Target, a MoaD family protein from Thermoprotei (possibly one domain of it): MNRSVKVKIKVYMTLPETLGWKEKIIELPRDKSTFRDLLDKLEDIKKIKDDLEKKGWRLIILVNGKHIEFLNGMDTVLNDGDEIAIFPPAAGG

Starting design, a helical minibinder of 86 residues: STPIDRAAREALRQLVMLAEAIIENLEERGPNAVTPANMRELQRIVAEGKAVLKRKSLDDPETLGAIANLRRRLYAVRYPIFSGNQ

Predicted structure:
Amino acid sequence: MNRSVKVKIKVYMTLPETLGWKEKIIELPRDKSTFRDLLDKLEDIKKIKDDLEKKGWRLIILVNGKHIEFLNGMDTVLNDGDEIAIFPPAAGG
Amino acid sequence: STPIDRAAREALRQLVMLAEAIIENLEERGPNAVTPANMRELQRIVAEGKAVLKRKSLDDPETLGAIANLRRRLYAVRYPIFSGNQ
């Protein structure tokens, strides 16, 4: 029996204009359901994240309201119904 | 206005907008998405940031320090978000 998890991604501030979308639901296989696996299905977010990091900036990523760095970062296991919020970094920092 | 004033104003405006977007996300999730203390701190950051934006110039050392402090506080609310630290 094949089982999957569905996660909702919302992007905020200037990101909807850059990406052309504000919210998506992504289905992941249960055995490939980390945040890294999610980004492999979201090439537009992955590119923005990588480009910002080259400049020393980081996206702000919340999983159910908790900053991903207080979970397992890229290796954070996602569960069915999880909500991910992504914000651009604030300037001046 | 000076270049420093313009840059400080844009940075502070972006910081306030970020804090507002985070509040919006947490409110949409419901009353238990964040501790009341952390929600109050986010709201204070927004209110204080907006008050600083009303100043005629932001390029003095005291005001630049206040902006830097608001930034540190916003990032502290996210780390650890919902730990109950008051």

The site centres on target strand residues I60, L62, A85 and F87. Around them lie Y12 and M13, the charged K10 and E83, the N64 to H67 loop, helical F70, and the tail from P88 to G93. The binder starts with helix 1 across Y12, M13 and F87, and helix 3 against H67 and F70. All structures and binding effects here are model predictions, not experimental findings.

## Trial 1: position 63

T to S at position 63 is predicted to weaken binding. Neither side chain, in binder helix 3, makes steady contact with the target. Elsewhere, binder A21 loses target Y12, while binder L26 and Y75 gain contacts with target G65 and A90. These changes do not clearly explain the decline, and the starting design remains the working design.

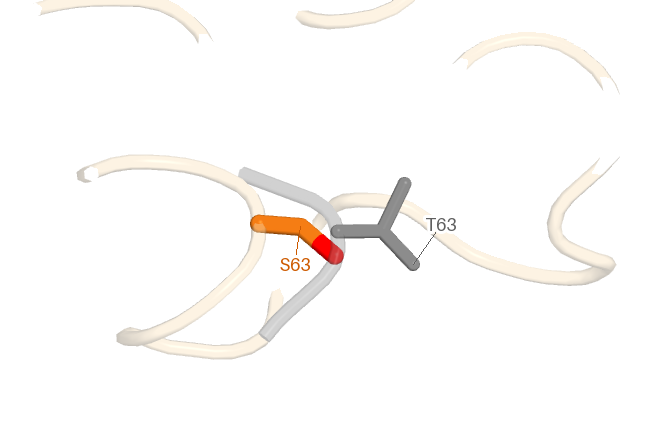
T to S at binder position 63, with no target residue near enough to draw; close-ups show old side chains in gray, new ones in orange and target residues in blue. Each close-up shows one of several predicted models, with close polar atoms joined by dashes; some don't hold up in repeat predictions, and the text doesn't count them.

## Trial 2: positions 21, 25 and 79

A to W at position 21, N to Y at position 25 and Y to W at position 79 are together predicted to be severely damaging. The model cannot place the variant reliably. Binder A21 and N25 previously lay against target Y12 and F87, and binder Y79 hydrogen-bonded to target H67 and E69. Crowding is plausible, but no single mutation can be blamed.

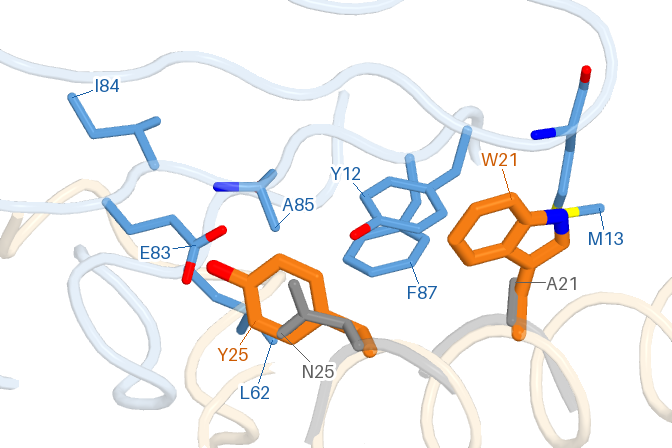
A to W at position 21 and N to Y at position 25, laid onto the earlier pose near target Y12, M13 and F87.

## Trial 3: position 21

A to V at position 21 scores far below the working design. No dependable pose emerges. The binder's alanine sits against target Y12, M13 and F87. Since just two extra methyl groups disrupt the model, helix 1 probably approaches too closely here for a larger side chain.

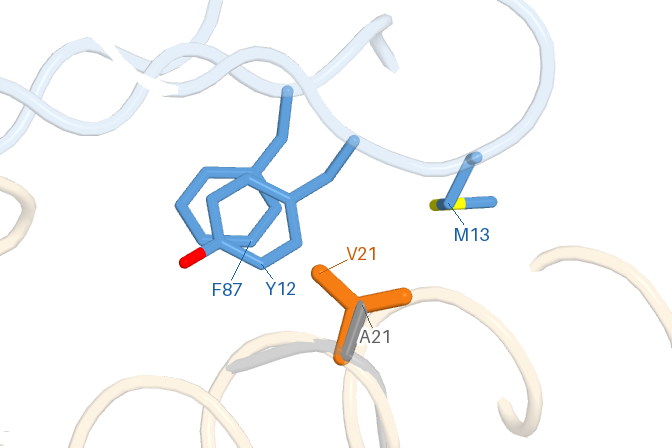
A to V at position 21, laid onto the earlier pose beside target Y12, M13 and F87.

## Trial 4: positions 21, 79 and 82

Combining A to L at position 21, Y to F at position 79 and F to Y at position 82 is predicted to destabilize the complex greatly. Placement is again uncertain. Binder position 79 loses its hydrogen-bonding hydroxyl, and binder F82 had no steady contact to lose. Crowding at position 21 could suffice, given the result with valine.

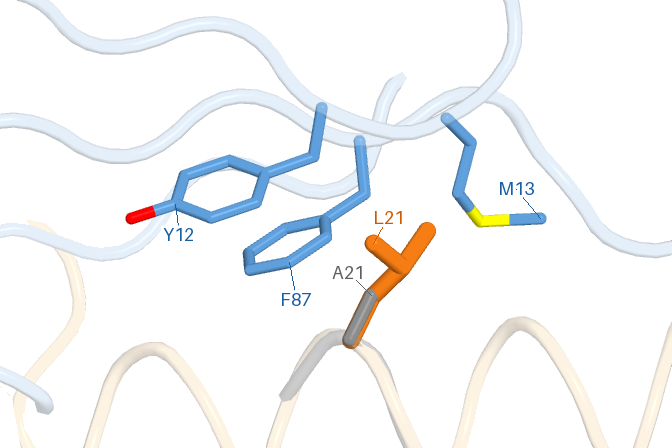
A to L at position 21, laid onto the earlier pose beside target Y12, M13 and F87.

## Trial 5: position 79

Y to D at position 79 is predicted to be tolerated, ranking about level with the working design, which stays. Aspartate gives up the tyrosine's contacts with target H67, E69 and F70, and the pose shifts. Binder L18 and I22 lose some packing, but binder M17 meets target M13, and binder E24 reaches target K10 and Y12. These gains may offset the losses.

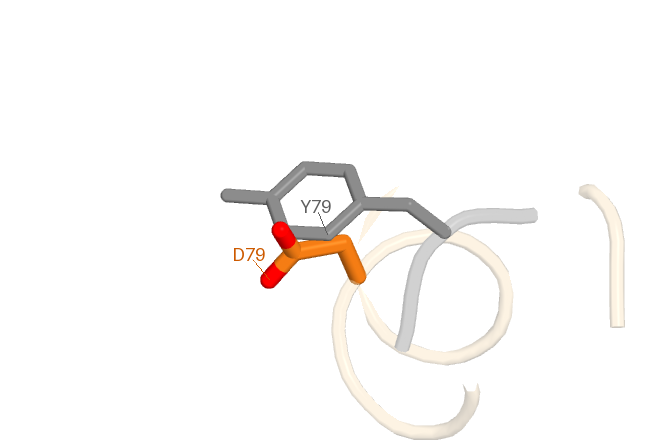
Y to D at position 79, with the old binder laid onto the new pose and no target residue near enough to draw.

## Trial 6: positions 26, 28 and 81

The variant with L to M at position 26, E to K at position 28 and I to M at position 81 is far inferior by the score. Its pose is unresolved. Binder L26 and I81 only grazed the target, whereas binder E28 formed a salt bridge with target K10. Reversing that charge is a plausible cause, though it is not tested alone.

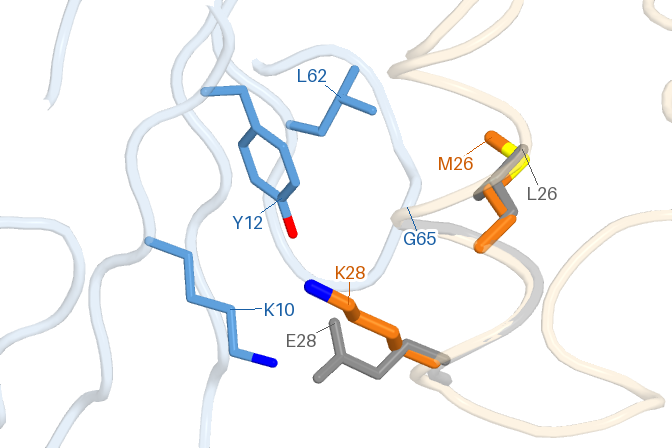
E to K at position 28 and L to M at position 26, laid onto the earlier pose near target K10, Y12, L62 and G65.

## Trial 7: positions 18, 29 and 79

L to K at position 18, R to Q at position 29 and Y to R at position 79 are jointly predicted to weaken binding sharply. The model finds no convincing arrangement. Binder L18 lay among target M13, I60, F87 and A90, where burying a charge should be costly. Glutamine also cannot keep binder R29's salt bridge with target E83, so the loss may have several sources.

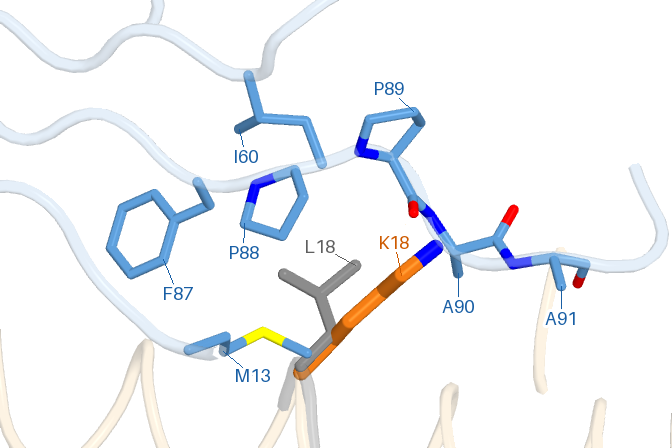
L to K at position 18, laid onto the earlier pose among target M13, I60, F87 and A90.

## Trial 8: position 80

P to K at position 80 is predicted to be strongly advantageous and is carried forward. The proline rested on target F70, while the lysine has no steady partner. The pose shifts: binder F82 now packs against target L62 and forms a backbone-to-backbone hydrogen bond with target H67, and binder E24 meets target Y12. Losses include binder R29's salt bridge and binder R71's bond to target A90. Proline constrains the backbone and lacks an amide hydrogen, so removing it may let the end of helix 3 settle against the target.

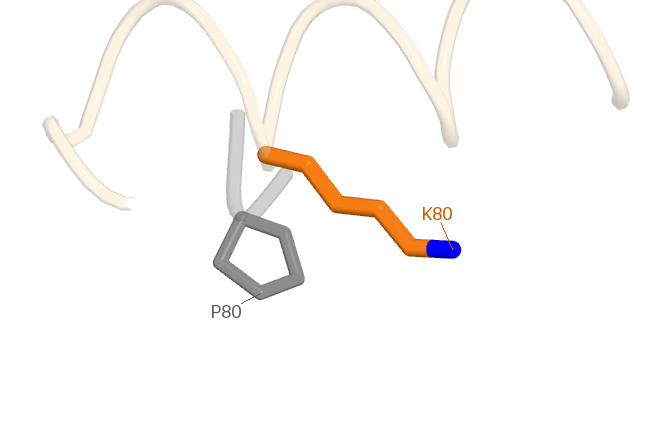
P to K at position 80, with the old binder laid onto the new pose and no target residue near enough to draw.

## Trial 9: position 29

With R to Y at position 29, the design scores far below the working design. The arginine hydrogen-bonded to the backbone of target N64. The tyrosine instead contacts target F70, in a different pose. A long, flexible donor here may help hold helix 1 in register.

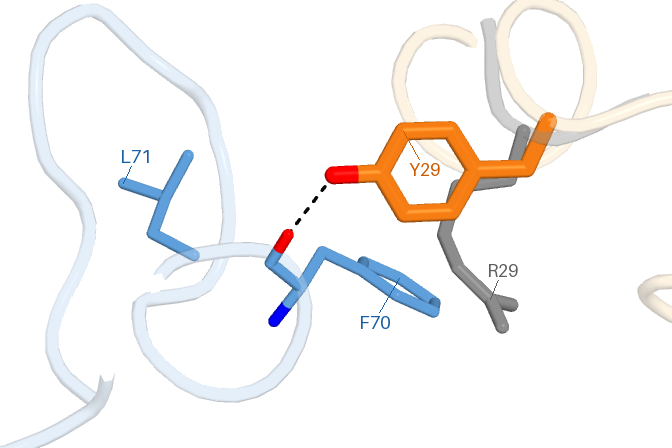
R to Y at position 29 near target F70 and L71, with the old binder laid onto the new pose.

## Trial 10: position 17

M to I at position 17 is predicted to destabilize the complex. Both side chains lie against target M13, so the contacts leave the result unexplained. Isoleucine branches near the backbone and may fit less well than flexible methionine.

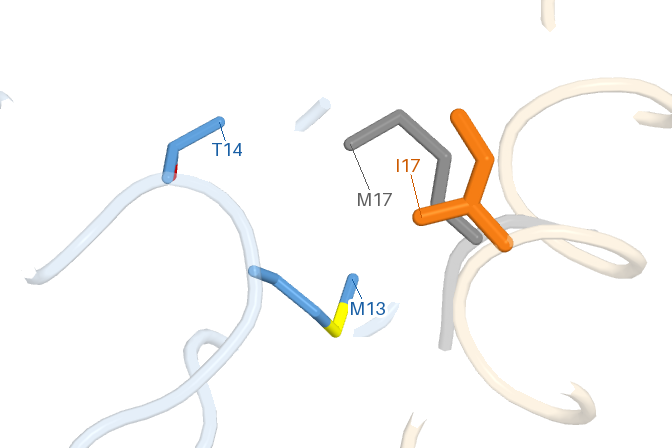
M to I at position 17, beside target M13 and T14.

## Trial 11: positions 11, 82 and 83

Together, A to M at position 11, F to W at position 82 and S to H at position 83 are inferior by the score. Each keeps its target partners: A91 marginally for position 11, I60, L62 and H67 for position 82, and F70 for position 83. Binder Y75 gains a bond to target A91, but binder L18 loses target I60 and F87. The added bulk may lift helix 1 from that hydrophobic surface.

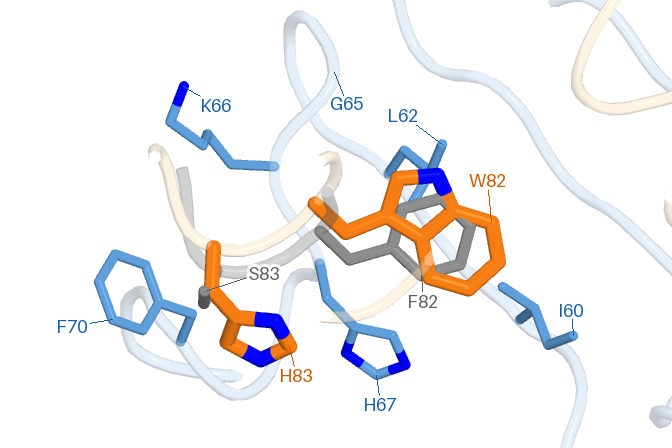
F to W at position 82 and S to H at position 83, near target I60, L62, H67 and F70.

## Trial 12: position 63

T to S at position 63, now made alongside binder K80, is predicted to be neutral and is not kept. Neither residue has a steady target contact. The contrast with trial 1 suggests an indirect effect that depends on the rest of the design.

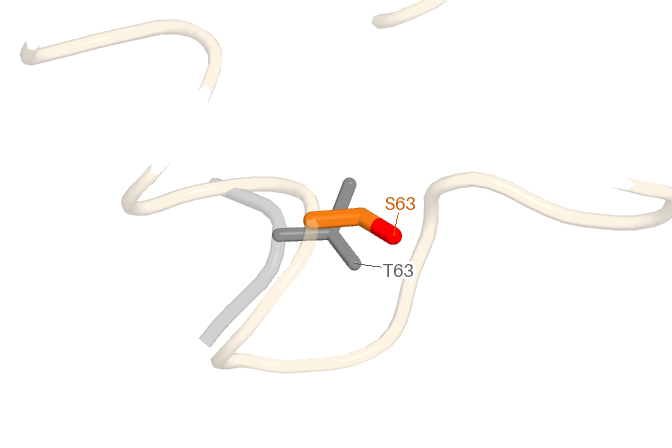
T to S at position 63, with no target residue near enough to draw.

## Trial 13: positions 15, 22 and 25

L to I at position 15, I to M at position 22 and N to S at position 25 are predicted to be very damaging in combination. No trustworthy pose results. Binder L15 had no steady contact and binder I22 only brushed target F87. Binder N25 hydrogen-bonded to target Y12 and lay against F87, which shorter serine may do poorly, although its share is unknown.

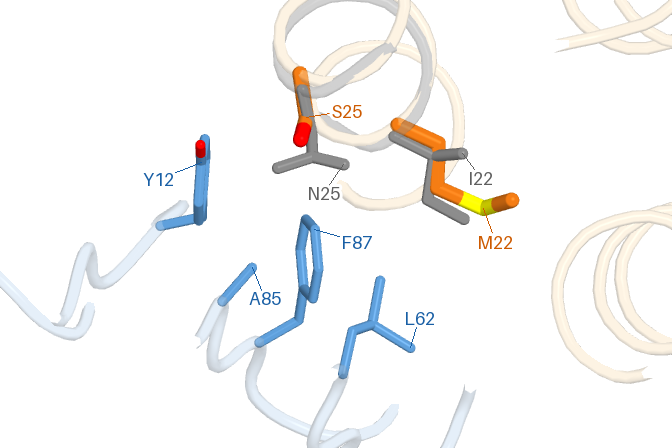
N to S at position 25 and I to M at position 22, laid onto the earlier pose near target Y12, L62, A85 and F87.

## Trial 14: positions 14, 17 and 18

Q to Y at position 14, M to V at position 17 and L to V at position 18 leave the design scoring far below the working design. The tyrosine trades glutamine's backbone bond with target A91 for one with P89 and spreads along the target's tail. Binder V17 still meets target M13. Binder V18 keeps only M13, losing target I60, F87 and A90, which suggests that valine is too short there.

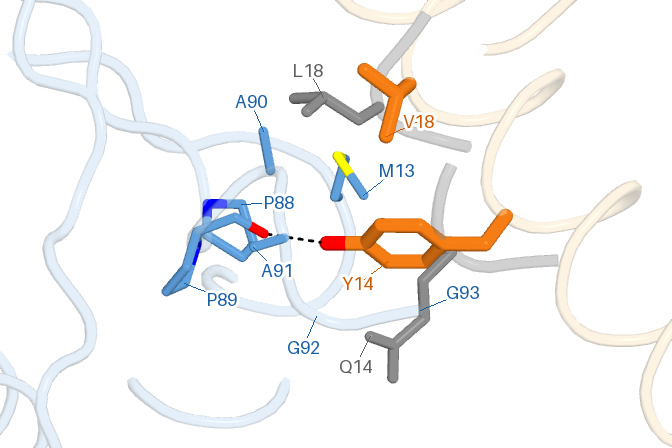
Q to Y at position 14 and L to V at position 18, near target M13 and P88 to G93.

## Trial 15: position 25

N to W at position 25 is predicted to be tolerated, with no clear gain, and is not adopted. The ring retains target Y12 and F87 and adds L62, G65 and A85. However, the hydrogen bond to Y12 disappears, as does binder E24's packing on it. There appears to be room for an aromatic, with the wider contact perhaps balancing those losses.

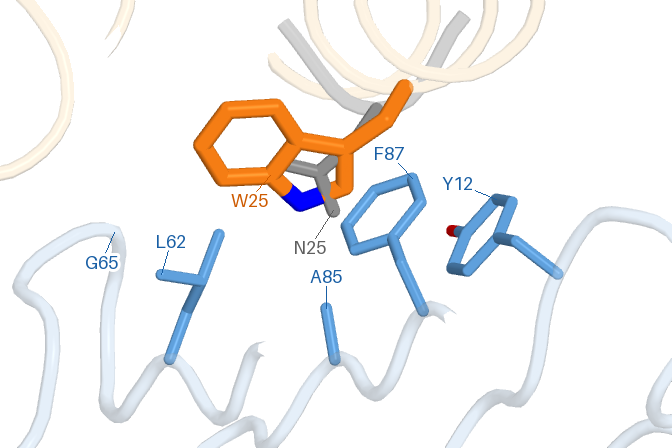
N to W at position 25, among target Y12, L62, G65, A85 and F87.

## Trial 16: positions 25, 75 and 78

N to Y at position 25, Y to D at position 75 and R to Q at position 78 are together predicted to strengthen binding, and all enter the working design. Binder Y25 covers the same target residues as tryptophan did and also hydrogen-bonds to the backbone of target G65. Binder positions 75 and 78 have little or no target contact before or after. Binder R71 regains its bond to target A90, while binder F82 loses target I60. The tyrosine's mix of packing and hydrogen bonding is an attractive explanation, but it is not isolated.

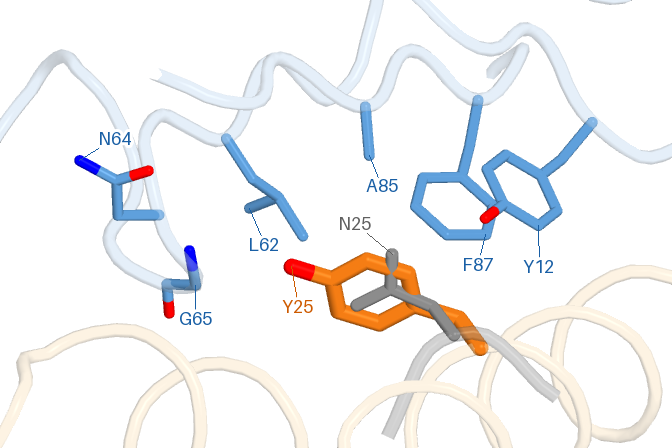
N to Y at position 25, among target Y12, L62, G65, A85 and F87.

## Trial 17: positions 11, 25 and 71

A to S at position 11, Y to S at position 25 and R to H at position 71 are predicted to weaken binding as a set. Binder S25 keeps target Y12 and F87 but loses L62, G65 and A85. Binder H71 rests on target A91 without arginine's bond to A90, and binder S11 only skims the tail, where alanine packed against G92. Any of these losses could contribute.

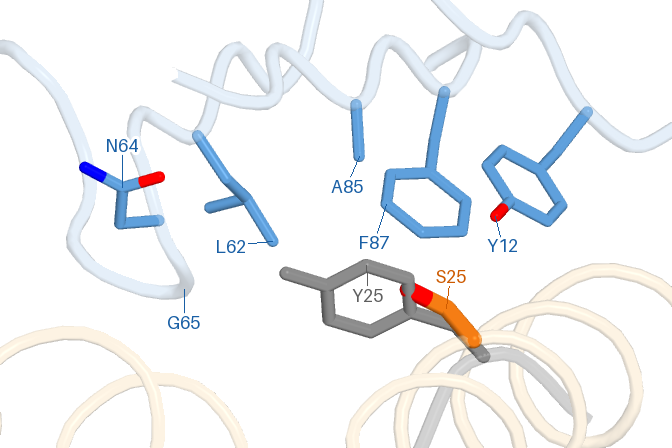
Y to S at position 25, near target Y12, L62, G65, A85 and F87.

## Trial 18: position 82

F to L at position 82 is inferior by the score. Leucine keeps the contact with target L62 and the backbone bond to H67, and also packs against H67, but binder I22 loses target F87. Phenylalanine's size and flat shape may better support the neighbouring packing.

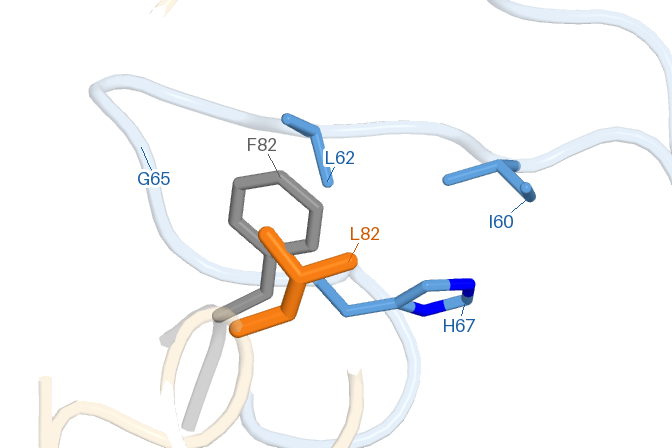
F to L at position 82, near target I60, L62, G65 and H67.

## Trial 19: positions 17, 18 and 84

M to L at position 17, L to I at position 18 and G to A at position 84 are collectively predicted to destabilize the complex substantially. Binder L17 still touches target M13, and binder A84 grazes target K66 and F70. Binder I18 loses target I60 and F87, and binder Q14 loses its bond to target A91. As with valine, branching near the backbone may limit position 18's reach, though the other mutations could also matter.

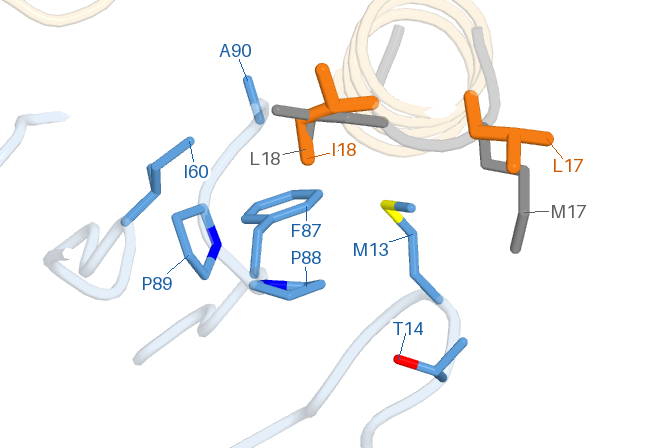
L to I at position 18 and M to L at position 17, near target M13, I60, F87 and A90.

## What the predictions favor

The best design comes from trial 16 and scores far above the start. It carries Y25, D75, Q78 and K80, and its interface is modelled with confidence.

Final design: STPIDRAAREALRQLVMLAEAIIEYLEERGPNAVTPANMRELQRIVAEGKAVLKRKSLDDPETLGAIANLRRRLDAVQYKIFSGNQ

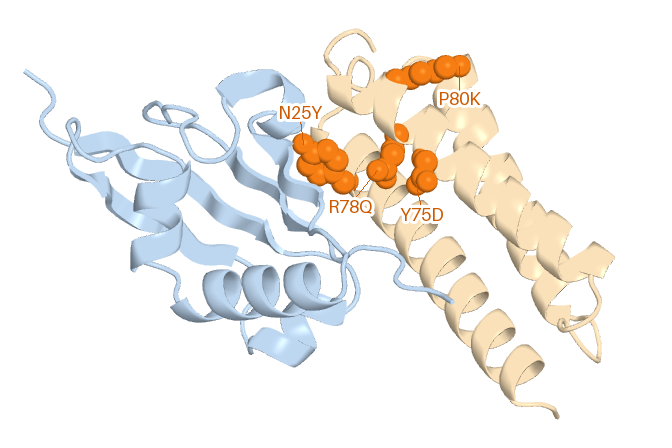
The final complex, with the target in pale blue, the binder in pale orange and side chains that differ from the start as orange spheres.

The predictions favor a closely fitted helix 1 over the target's hydrophobic surface around M13 and F87. They prefer methionine at binder position 17, leucine at 18 to reach target I60 and F87, and small alanine at 21. Position 25 accepts a large ring, and the best design uses tyrosine, which also bonds to target G65. Support at positions 18 and 25 comes largely from combined mutations.

Around that core, the favored design has polar anchors: binder Q14 and R71 bond to the backbone of the target's tail, binder E28 pairs with target K10, and binder R29 bonds to target N64. Of these, only R29 is tested alone. In helix 3, the predictions favor lysine over proline at position 80, and phenylalanine at 82, against target L62 with its backbone bonded to H67.

The clearest things to avoid are extra bulk at binder position 21, proline at 80, tyrosine at 29, isoleucine at 17 and leucine at 82. Less directly, the predictions also disfavor a charged or beta-branched residue at position 18, serine at 25 and a positive charge at 28.